Q: What is the target?

A: It is a secretion system C-terminal sorting domain-containing protein from Dyadobacter sp. 50-39, or possibly one domain of it.

Q: The target sequence is: MAVVGIEEQETAAPATDLFVSPNPNSGQFEVSFYLNKGEAAVLSVLDMRGNAHFRQTLSGEGIHRQKISLSNIPSGTYLVQIKRESGSTSTRTIILK

The starting antibody Fv is: VH: EVQLVESGGGLIQPGGSLRLSCVVSGFDIDSYAMSWIRQAPGKGLEWVSVIKKDGNIKYADSVKGRFTISRDSSQNTLYLQMNSLRAEDTAVYYCARLARYSSAWGQGTLVTVSS VL: DIQMTQSPSPLSASVGDRVTITCQASQDISDDLNWYQQKPGKAPKLLIHDADILAAGVPSRFSGSGSGTDFTFTISSLQPEDIATYYCQQSKGYPYTFGGGTKVEIK

Co-folded model of the target and the binder:
Amino acid sequence: MAVVGIEEQETAAPATDLFVSPNPNSGQFEVSFYLNKGEAAVLSVLDMRGNAHFRQTLSGEGIHRQKISLSNIPSGTYLVQIKRESGSTSTRTIILK
Amino acid sequence: EVQLVESGGGLIQPGGSLRLSCVVSGFDIDSYAMSWIRQAPGKGLEWVSVIKKDGNIKYADSVKGRFTISRDSSQNTLYLQMNSLRAEDTAVYYCARLARYSSAWGQGTLVTVSS
Amino acid sequence: DIQMTQSPSPLSASVGDRVTITCQASQDISDDLNWYQQKPGKAPKLLIHDADILAAGVPSRFSGSGSGTDFTFTISSLQPEDIATYYCQQSKGYPYTFGGGTKVEIK
């Protein structure tokens, strides 16, 4: 197979660059991820219906370690999402107990 | 570091003119909508004017025909030319970049219009 | 013009209290609603944009909710440094308009 017609590009950030600890957790956790120079993103914690329980704009180059504390939030499965201005999105499933 | 520094305020008689300046650093003023917002002593915030990225300009009705917003890209400076000043124009005038995800404001410059 | 009606004003509360401020727009503004904090002698500081998104560096005790015409700003546990006047502001269209402000004081 000579050419597939898709130029494959190595990802600049590995799929594991978005970390949440502890997981499972009880509503208190830390989200770690990287932002490129000049990049802004929105961090969201969404339930499985898509409703946001936390959203914050983040900016500044480097590793971000964001401590999140949610109260009065039902146990269950949630998504942590980093949506960058570029349009790219990183997602991690978390379990709240 | 983003900074906006206003100057040109002062005491002026009704009917007089002043030009406010806002020197911007940390970004190119042509890349963002730039606004003037004012606050009369002890009162709330009032939007005055914007010059948009594409050069389109809007004014509050209270200042239309009397105030002119402009920018000088080579000096990275925003201006507000204020003519036919009235007592009700007395306020602290803020220069601001009101972007969707953030805002940046100067410290303001006081304009007092009094006989 | 879109009128923004803000309540209460003023507001007194104790450290640790949950504080709620409401803002009503005279017409549908979708999510185009911001919340600002202004301390005496200082320029306003953006706390929340697009109704419910915290600005960078803003502590999570601040939150916002609402869409359309009715909006709520909450401080989950009031701190001494939160003494300020709070303004809602619509960004749906020009002229941008602000609520009348809510001065929050510690009693």
């Amino acid at each position: 197979m000579a050419v597939v017609g898709i130029e494959e590009q190595e990802t600049a950030a590995p799929a594991t660059d978005l970390f949440v600890s502890p997981n499972p957790n009880s509503g208190q956790f830390e989200v770690s991820f990287y932002l490129n120079k000049g990049e802004a993103a929105v961090l969201s914690v969404l339930d499985m219906r898509g409703n946001a329980h936390f959203r914050q704009t983040l900016s500044g180059e480097g590793i971000h370690r964001q401590k999140i504390s949610l109260s009065n939030i039902p146990s269950g499965t949630y998504l942590v999402q980093i949506k960058r201005e570029s349009g790219s999105t990183s997602t991690r499933t978390i379990i709240l107990k | 570091e983003v900074q906006l520094v206003e100057s040109g305020g002062g005491l002026i008689q009704p009917g007089g003119s002043l030009r406010l300046s806002c020197v911007v650093s940390g970004f190119d003023i042509d890349s963002y909508a730039m606004s003037w917002i004012r606050q009369a002593p002890g009162k709330g915030l009032e939007w005055v004017s914007v010059i948009k990225k594409d050069g389109n300009i809007k004014y509050a009705d209270s200042v239309k025909g009397r105030f002119t917003i402009s920018r000088d890209s080579s000096q990275n400076t925003l201006y507000l030319q204020m003519n036919s000043l009235r007592a009700e124009d007395t306020a602290v005038y803020y220069c601001a970049r009101l972007a969707r995800y953030s805002s940046a404001w100067g410290q303001g410059t006081l304009v007092t219009v009094s006989s | 013009d879109i009128q923004m009606t803000q309540s209460p004003s003023p507001l007194s509360a104790s450290v640790g209290d949950r504080v709620t401020i409401t803002c009503q727009a005279s017409q549908d503004i979708s999510d185009d609603l911001n919340w600002y904090q202004q301390k005496p002698g200082k320029a306003p500081k953006l706390l929340i944009h697009d109704a419910d998104i915290l600005a960078a560096g803003v502590p999570s005790r601040f939150s916002g909710s609402g869409s359309g015409t009715d909006f709520t700003f909450t401080i989950s546990s009031l701190q001494p440094e939160d003494i300020a006047t709070y303004y809602c502001q619509q960004s749906k269209g020009y002229p941008y308009t602000f609520g009348g402000g809510t001065k929050v004081e510690i009693k």

Where do they meet?

A: With each chain numbered sequentially, VL CDR-L2 lies along the target strand bearing Arg55 and Thr57, while VH CDR-H3 reaches target Glu85 in a loop. Every structure and binding outcome here is a computational prediction, not a measurement.

Q: What does VH Tyr101Phe do?

A: This CDR-H3 tyrosine rests against target Thr57 and Glu85. Predicted binding is stronger with phenylalanine, and the variant becomes the running best. The pose shifts, seating the ring among target Ala40, Ala41, Val42, Lys83, Arg84 and Glu85. Its backbone and VH Ser102 hydrogen-bond to Glu85, and VH Tyr32 to target Gly38, though CDR-L2 loses some contacts. The broader packing probably outweighs that loss.

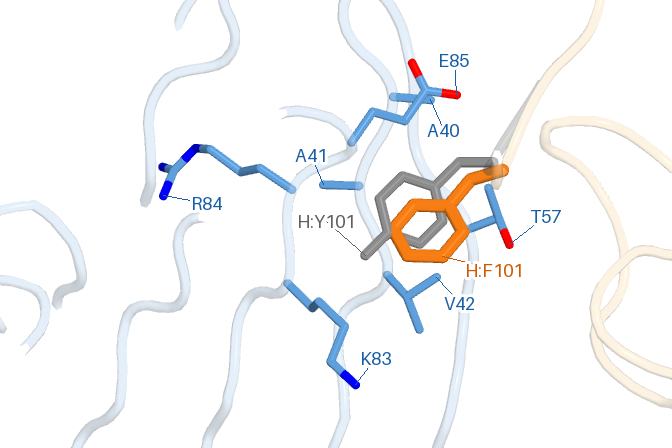
VH Tyr101Phe, old side chain gray and new orange, with target residues including Val42, Thr57 and Glu85 in blue. In every panel, a dashed line is a polar contact in that particular model; a bond that most other predictions lack is treated as absent in the text.

Q: And VH Arg100Lys?

A: The arginine only grazes target Glu85. Predicted affinity is about unchanged, so arginine stays. Lysine keeps both the charge and the glancing contact.

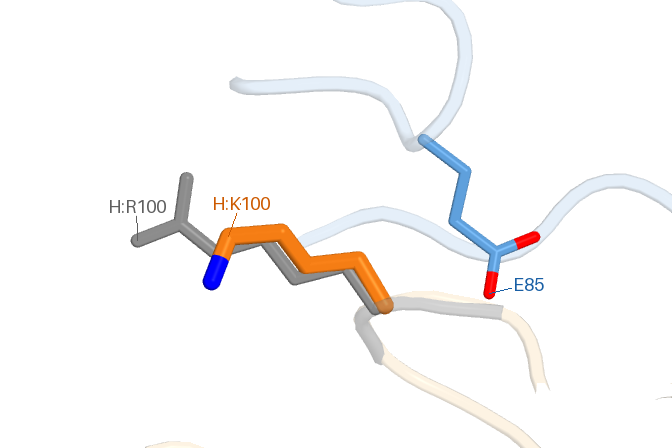
VH Arg100Lys beside target Glu85.

Q: What about VH Tyr32Phe?

A: This CDR-H1 tyrosine hydrogen-bonds to the backbone of target Gly38. The variant scores level with the running best and is not kept. Phenylalanine merely brushes Gly38, suggesting that the bond is worth little.

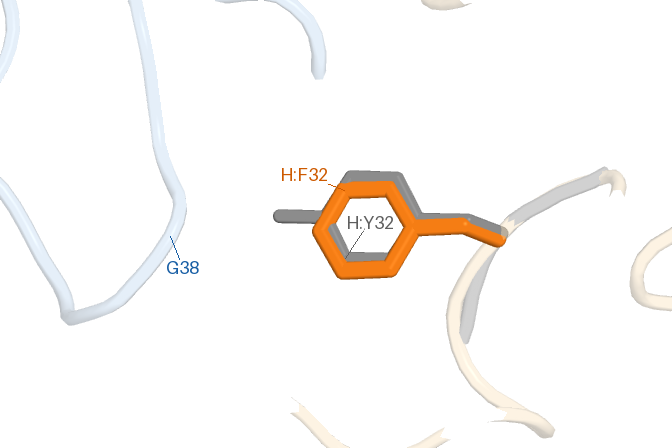
VH Tyr32Phe beside target Gly38.

Q: How does VH Ser102Phe fare?

A: The serine holds target Glu85 through backbone and side-chain hydrogen bonds. Predicted affinity falls sharply. No reliable pose emerges, but a bulky ring unable to replace the hydroxyl's bond plausibly fits poorly.

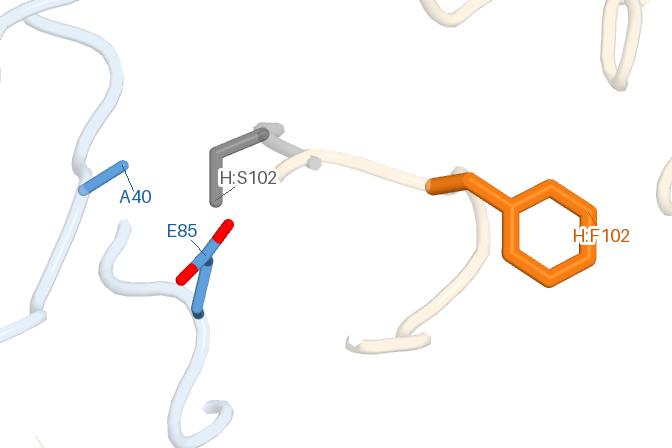
VH Ser102Phe with target Ala40 and Glu85.

Q: And VH Phe101Ala?

A: The ring covers the target patch around Val42 and Lys83. Alanine comes out behind in the prediction. It just reaches target Thr57, and the pose shifts, restoring earlier CDR-L2 contacts while VH Ser102 loses target Glu85. The ring seems to anchor CDR-H3.

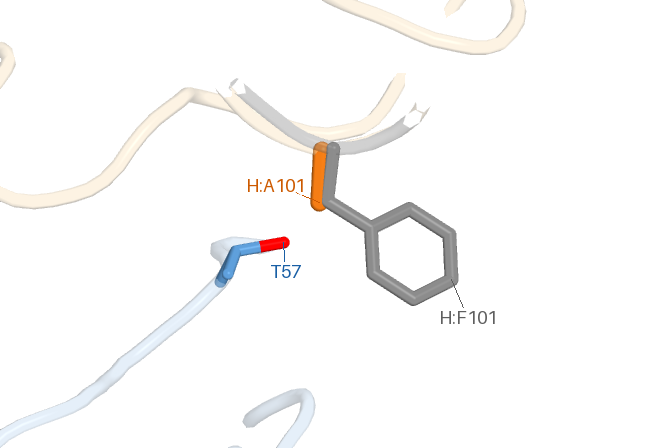
VH Phe101Ala beside target Thr57.

Q: What happens with VH Tyr32Lys?

A: The running best still has tyrosine bonded to target Gly38. Predicted binding is weaker with lysine. It finds no lasting contact, and in the shifted pose VH Phe101 loses target Ala40, Ala41 and Lys83. A charge here may disturb the neighboring loop's packing.

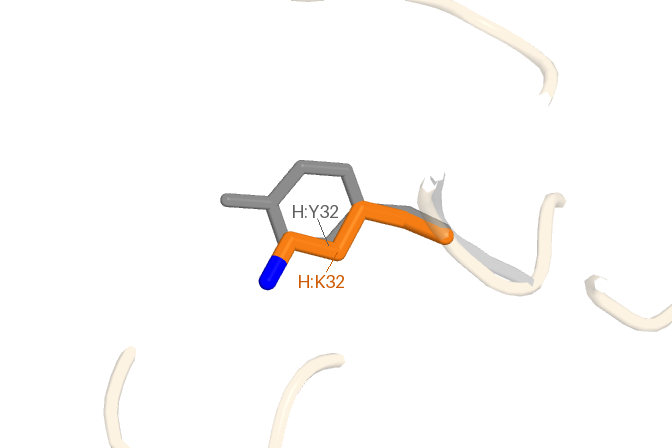
VH Tyr32Lys, with no target residue near enough to draw.

Q: What about VL Ala55Leu?

A: This CDR-L2 alanine lightly touches target Thr57. The variant scores far below the running best and has no dependable pose. There may be too little room for leucine so near the strand.

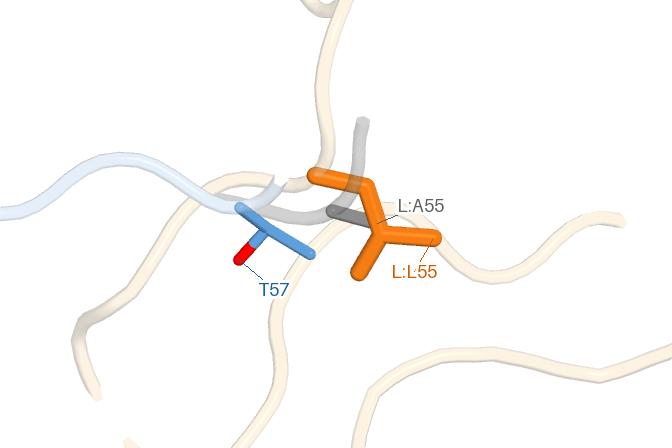
VL Ala55Leu beside target Thr57.

Q: And VL Ile53Leu?

A: The isoleucine, also in CDR-L2, lies against target Arg55. Predicted affinity rises, making this the running best. Leucine keeps Arg55 and adds target Val42, although VL Ala56 loses target Thr57. Branching farther from the backbone probably helps it reach the nonpolar valine.

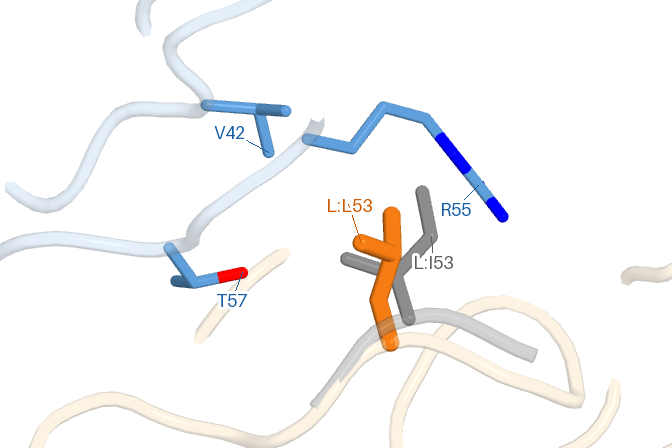
VL Ile53Leu with target Val42, Arg55 and Thr57.

Q: What comes of VH Tyr32Pro + VH Phe101His + VH Ser102Lys?

A: The tyrosine now skims target Gly38 and Glu85, the phenylalanine fills its patch, and the serine bonds to Glu85. Predicted binding is much weaker. In a different pose, histidine meets target Thr57, while proline and lysine make no stable contact. Losing both CDR-H3 anchors is a likely cause, though no mutation is isolated.

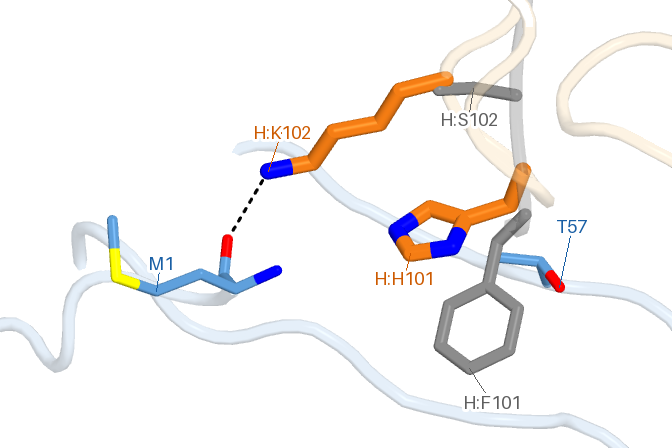
VH Phe101His + VH Ser102Lys with target Met1 and Thr57.

Q: And VH Gly26Asn + VH Ser102Tyr + VL Leu53Tyr?

A: The CDR-H1 glycine grazes target Lys37 and Gly38, the serine bonds to target Glu85, and the leucine touches target Val42 and Arg55. The variant comes out far behind in the prediction. Asparagine meets Lys37, VH Tyr102 meets target Ala40, and VL Tyr53 keeps leucine's partners. VH Arg97 even gains a salt bridge to Glu85. The added contacts may not repay the serine's lost bonds, but the blame cannot be divided.

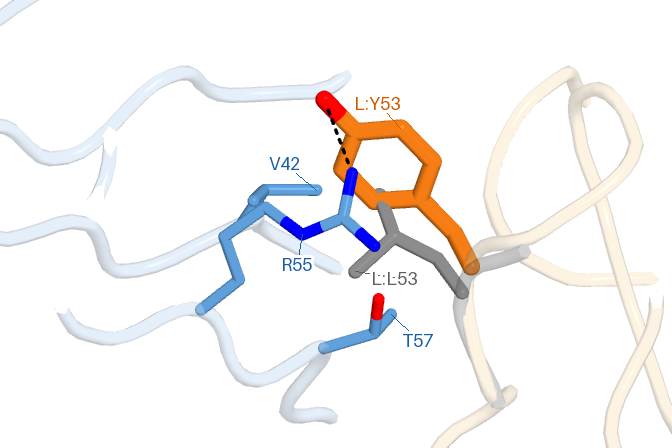
VL Leu53Tyr with target Val42, Arg55 and Thr57.

Q: What does VL Ala56Met do?

A: This CDR-L2 alanine sits against target Leu58 and Ser59. Predicted affinity falls steeply. Methionine touches the same residues, so the contacts do not explain the drop; crowding is one possibility.

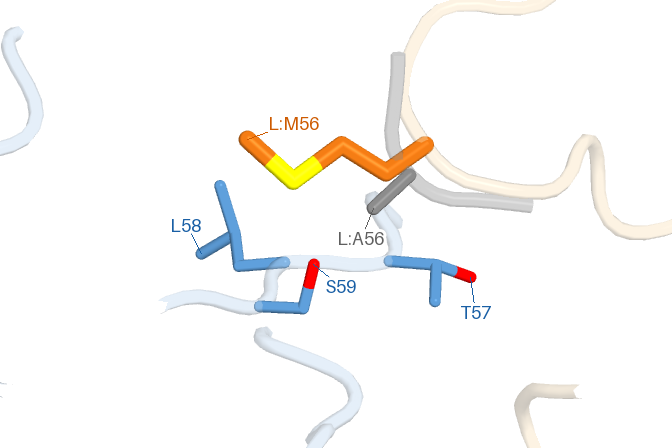
VL Ala56Met with target Thr57, Leu58 and Ser59.

Q: How does VH Tyr32Phe fare with VL Leu53 present?

A: The tyrosine has only faint contact with target Gly38 and Glu85. The prediction is roughly a tie, and tyrosine stays. Phenylalanine brushes the same pair, while VH Ala99 loses its contact with Glu85 at no evident cost.

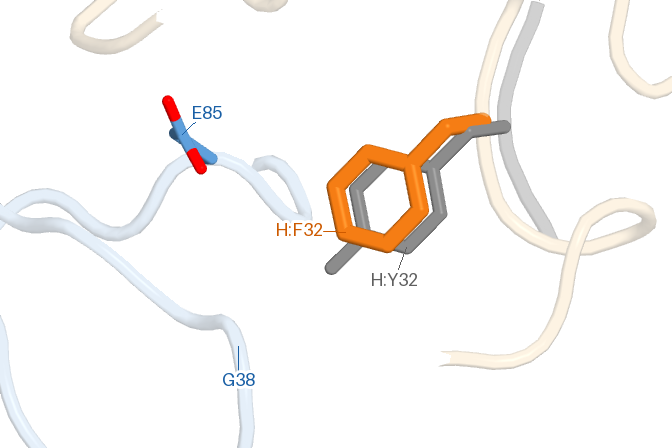
VH Tyr32Phe with target Gly38 and Glu85.

Q: And VH Arg100Lys in this background?

A: The arginine now lies near target Lys83, another positive charge. Predicted binding is much the same, so the mutation is dropped. Lysine grazes target Glu85 instead, suggesting that the nearness to Lys83 matters little.

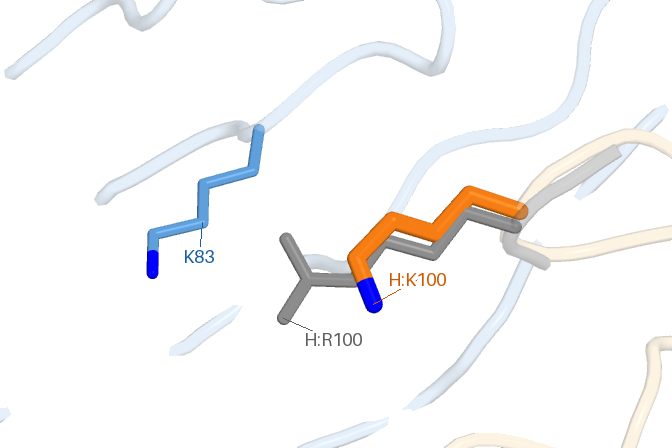
VH Arg100Lys beside target Lys83.

Q: What about VH Tyr32Leu + VH Ser103Ala + VL Leu54Asn?

A: The tyrosine skims target Gly38 and Glu85, the CDR-H3 serine has no regular partner, and the CDR-L2 leucine makes a backbone hydrogen bond with target Thr57. The variant scores above the running best and replaces it. Asparagine keeps that bond, and neither new VH residue consistently touches the target. The contacts do not explain the gain, and no single mutation can take the credit.

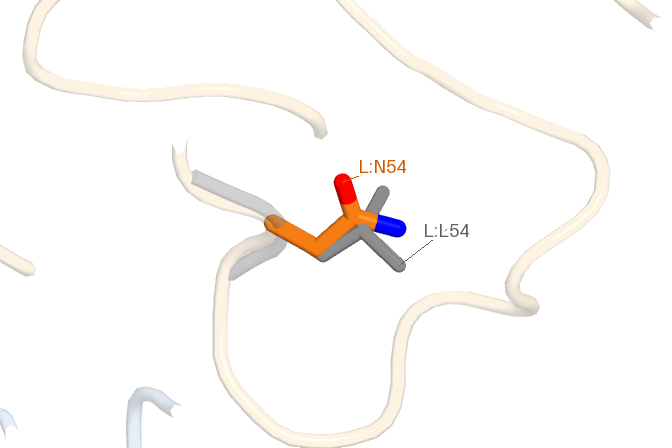
VL Leu54Asn, with no target residue near enough to draw.

Q: And VH Arg97His + VH Ser102Lys + VL His49Tyr?

A: The CDR-H3 arginine brushes target Gly38, the serine bonds to target Glu85, and the framework histidine presses against and hydrogen-bonds to target Thr57. Predicted binding is far weaker. No trustworthy pose emerges, perhaps because hydrogen bonds on both chains are disrupted at once.

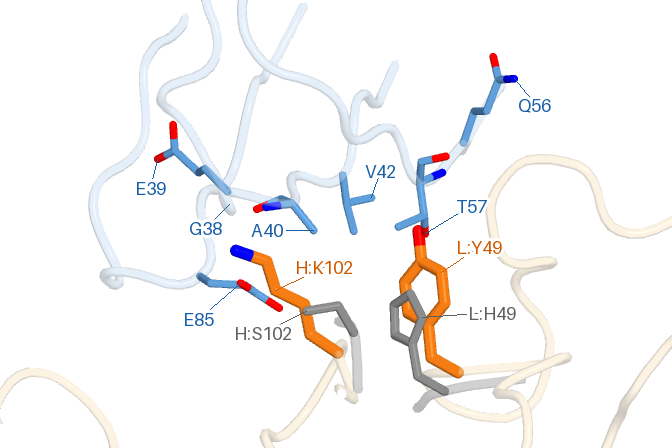
VH Ser102Lys + VL His49Tyr with target residues including Ala40, Thr57 and Glu85.

Q: What happens with VH Gly26Thr + VL Leu53Ile + VL Asn54Gln?

A: The glycine just reaches target Lys37, the leucine contacts target Val42 and Arg55, and the asparagine bonds to target Thr57. The variant scores below the running best. Threonine and glutamine preserve their predecessors' contacts, but isoleucine loses Val42, and VL Ala56 trades target Ser59 for Thr57. This fits the earlier preference for leucine, although the other mutations may contribute.

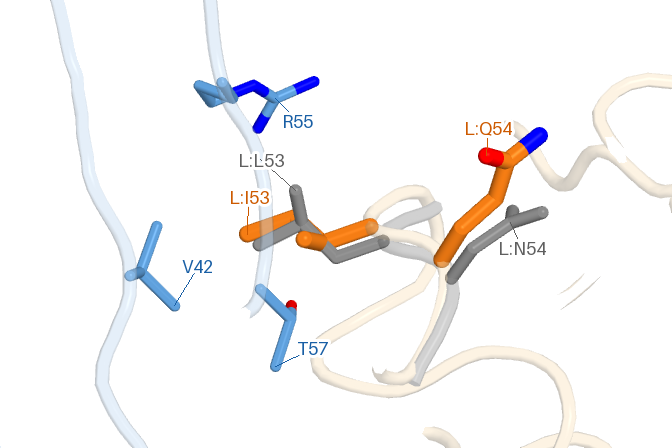
VL Leu53Ile + VL Asn54Gln with target Val42, Arg55 and Thr57.

Q: And VH Phe101Tyr?

A: The phenylalanine spans target Ala40 to Val42 and Lys83 to Glu85. Predicted affinity holds about steady, and phenylalanine stays. Tyrosine now makes the same contacts, including the backbone bond to Glu85. The hydroxyl evidently fits, so phenylalanine's earlier advantage may have come from favoring this pose in the starting background.

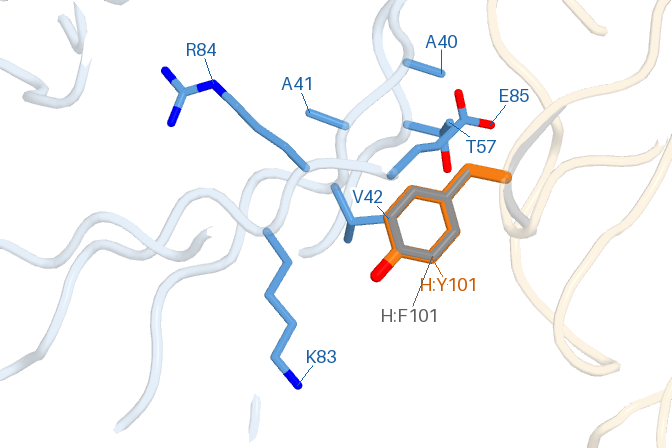
VH Phe101Tyr with target residues including Ala40, Val42, Lys83 and Glu85.

Q: Which design is best overall?

A: It carries VH Tyr32Leu + VH Tyr101Phe + VH Ser103Ala + VL Ile53Leu + VL Leu54Asn. Its predicted binding is far stronger than the starting design's, and its interface is modelled with confidence.

Its sequence is: VH: EVQLVESGGGLIQPGGSLRLSCVVSGFDIDSLAMSWIRQAPGKGLEWVSVIKKDGNIKYADSVKGRFTISRDSSQNTLYLQMNSLRAEDTAVYYCARLARFSAAWGQGTLVTVSS VL: DIQMTQSPSPLSASVGDRVTITCQASQDISDDLNWYQQKPGKAPKLLIHDADLNAAGVPSRFSGSGSGTDFTFTISSLQPEDIATYYCQQSKGYPYTFGGGTKVEIK

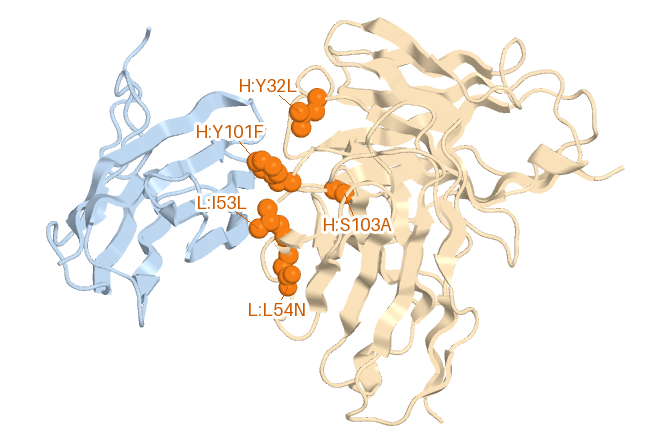
The whole final complex, target pale blue and binder pale orange, with side chains that differ from the start as orange spheres.

Q: What does this target want from a binder?

A: In VH, the predictions favor phenylalanine at 101, or tyrosine in the final background, to cover target Ala40 to Val42 and Lys83 to Glu85. Beside it they favor a small serine at 102, hydrogen-bonding to target Glu85.

In VL, they favor leucine at 53 against target Val42 and Arg55, a backbone bond from 54 to target Thr57, and alanines at 55 and 56. The best design also retains the VL His49 bond to target Thr57 and the VL Asp52 salt bridge to target Arg55, though neither is tested alone.

VH 100 accepts arginine or lysine, and VH 32 needs no hydrogen bond. The predictions argue against lysine at VH 32, removing the ring at VH 101, and adding bulk at VH 102, VL 55 or VL 56.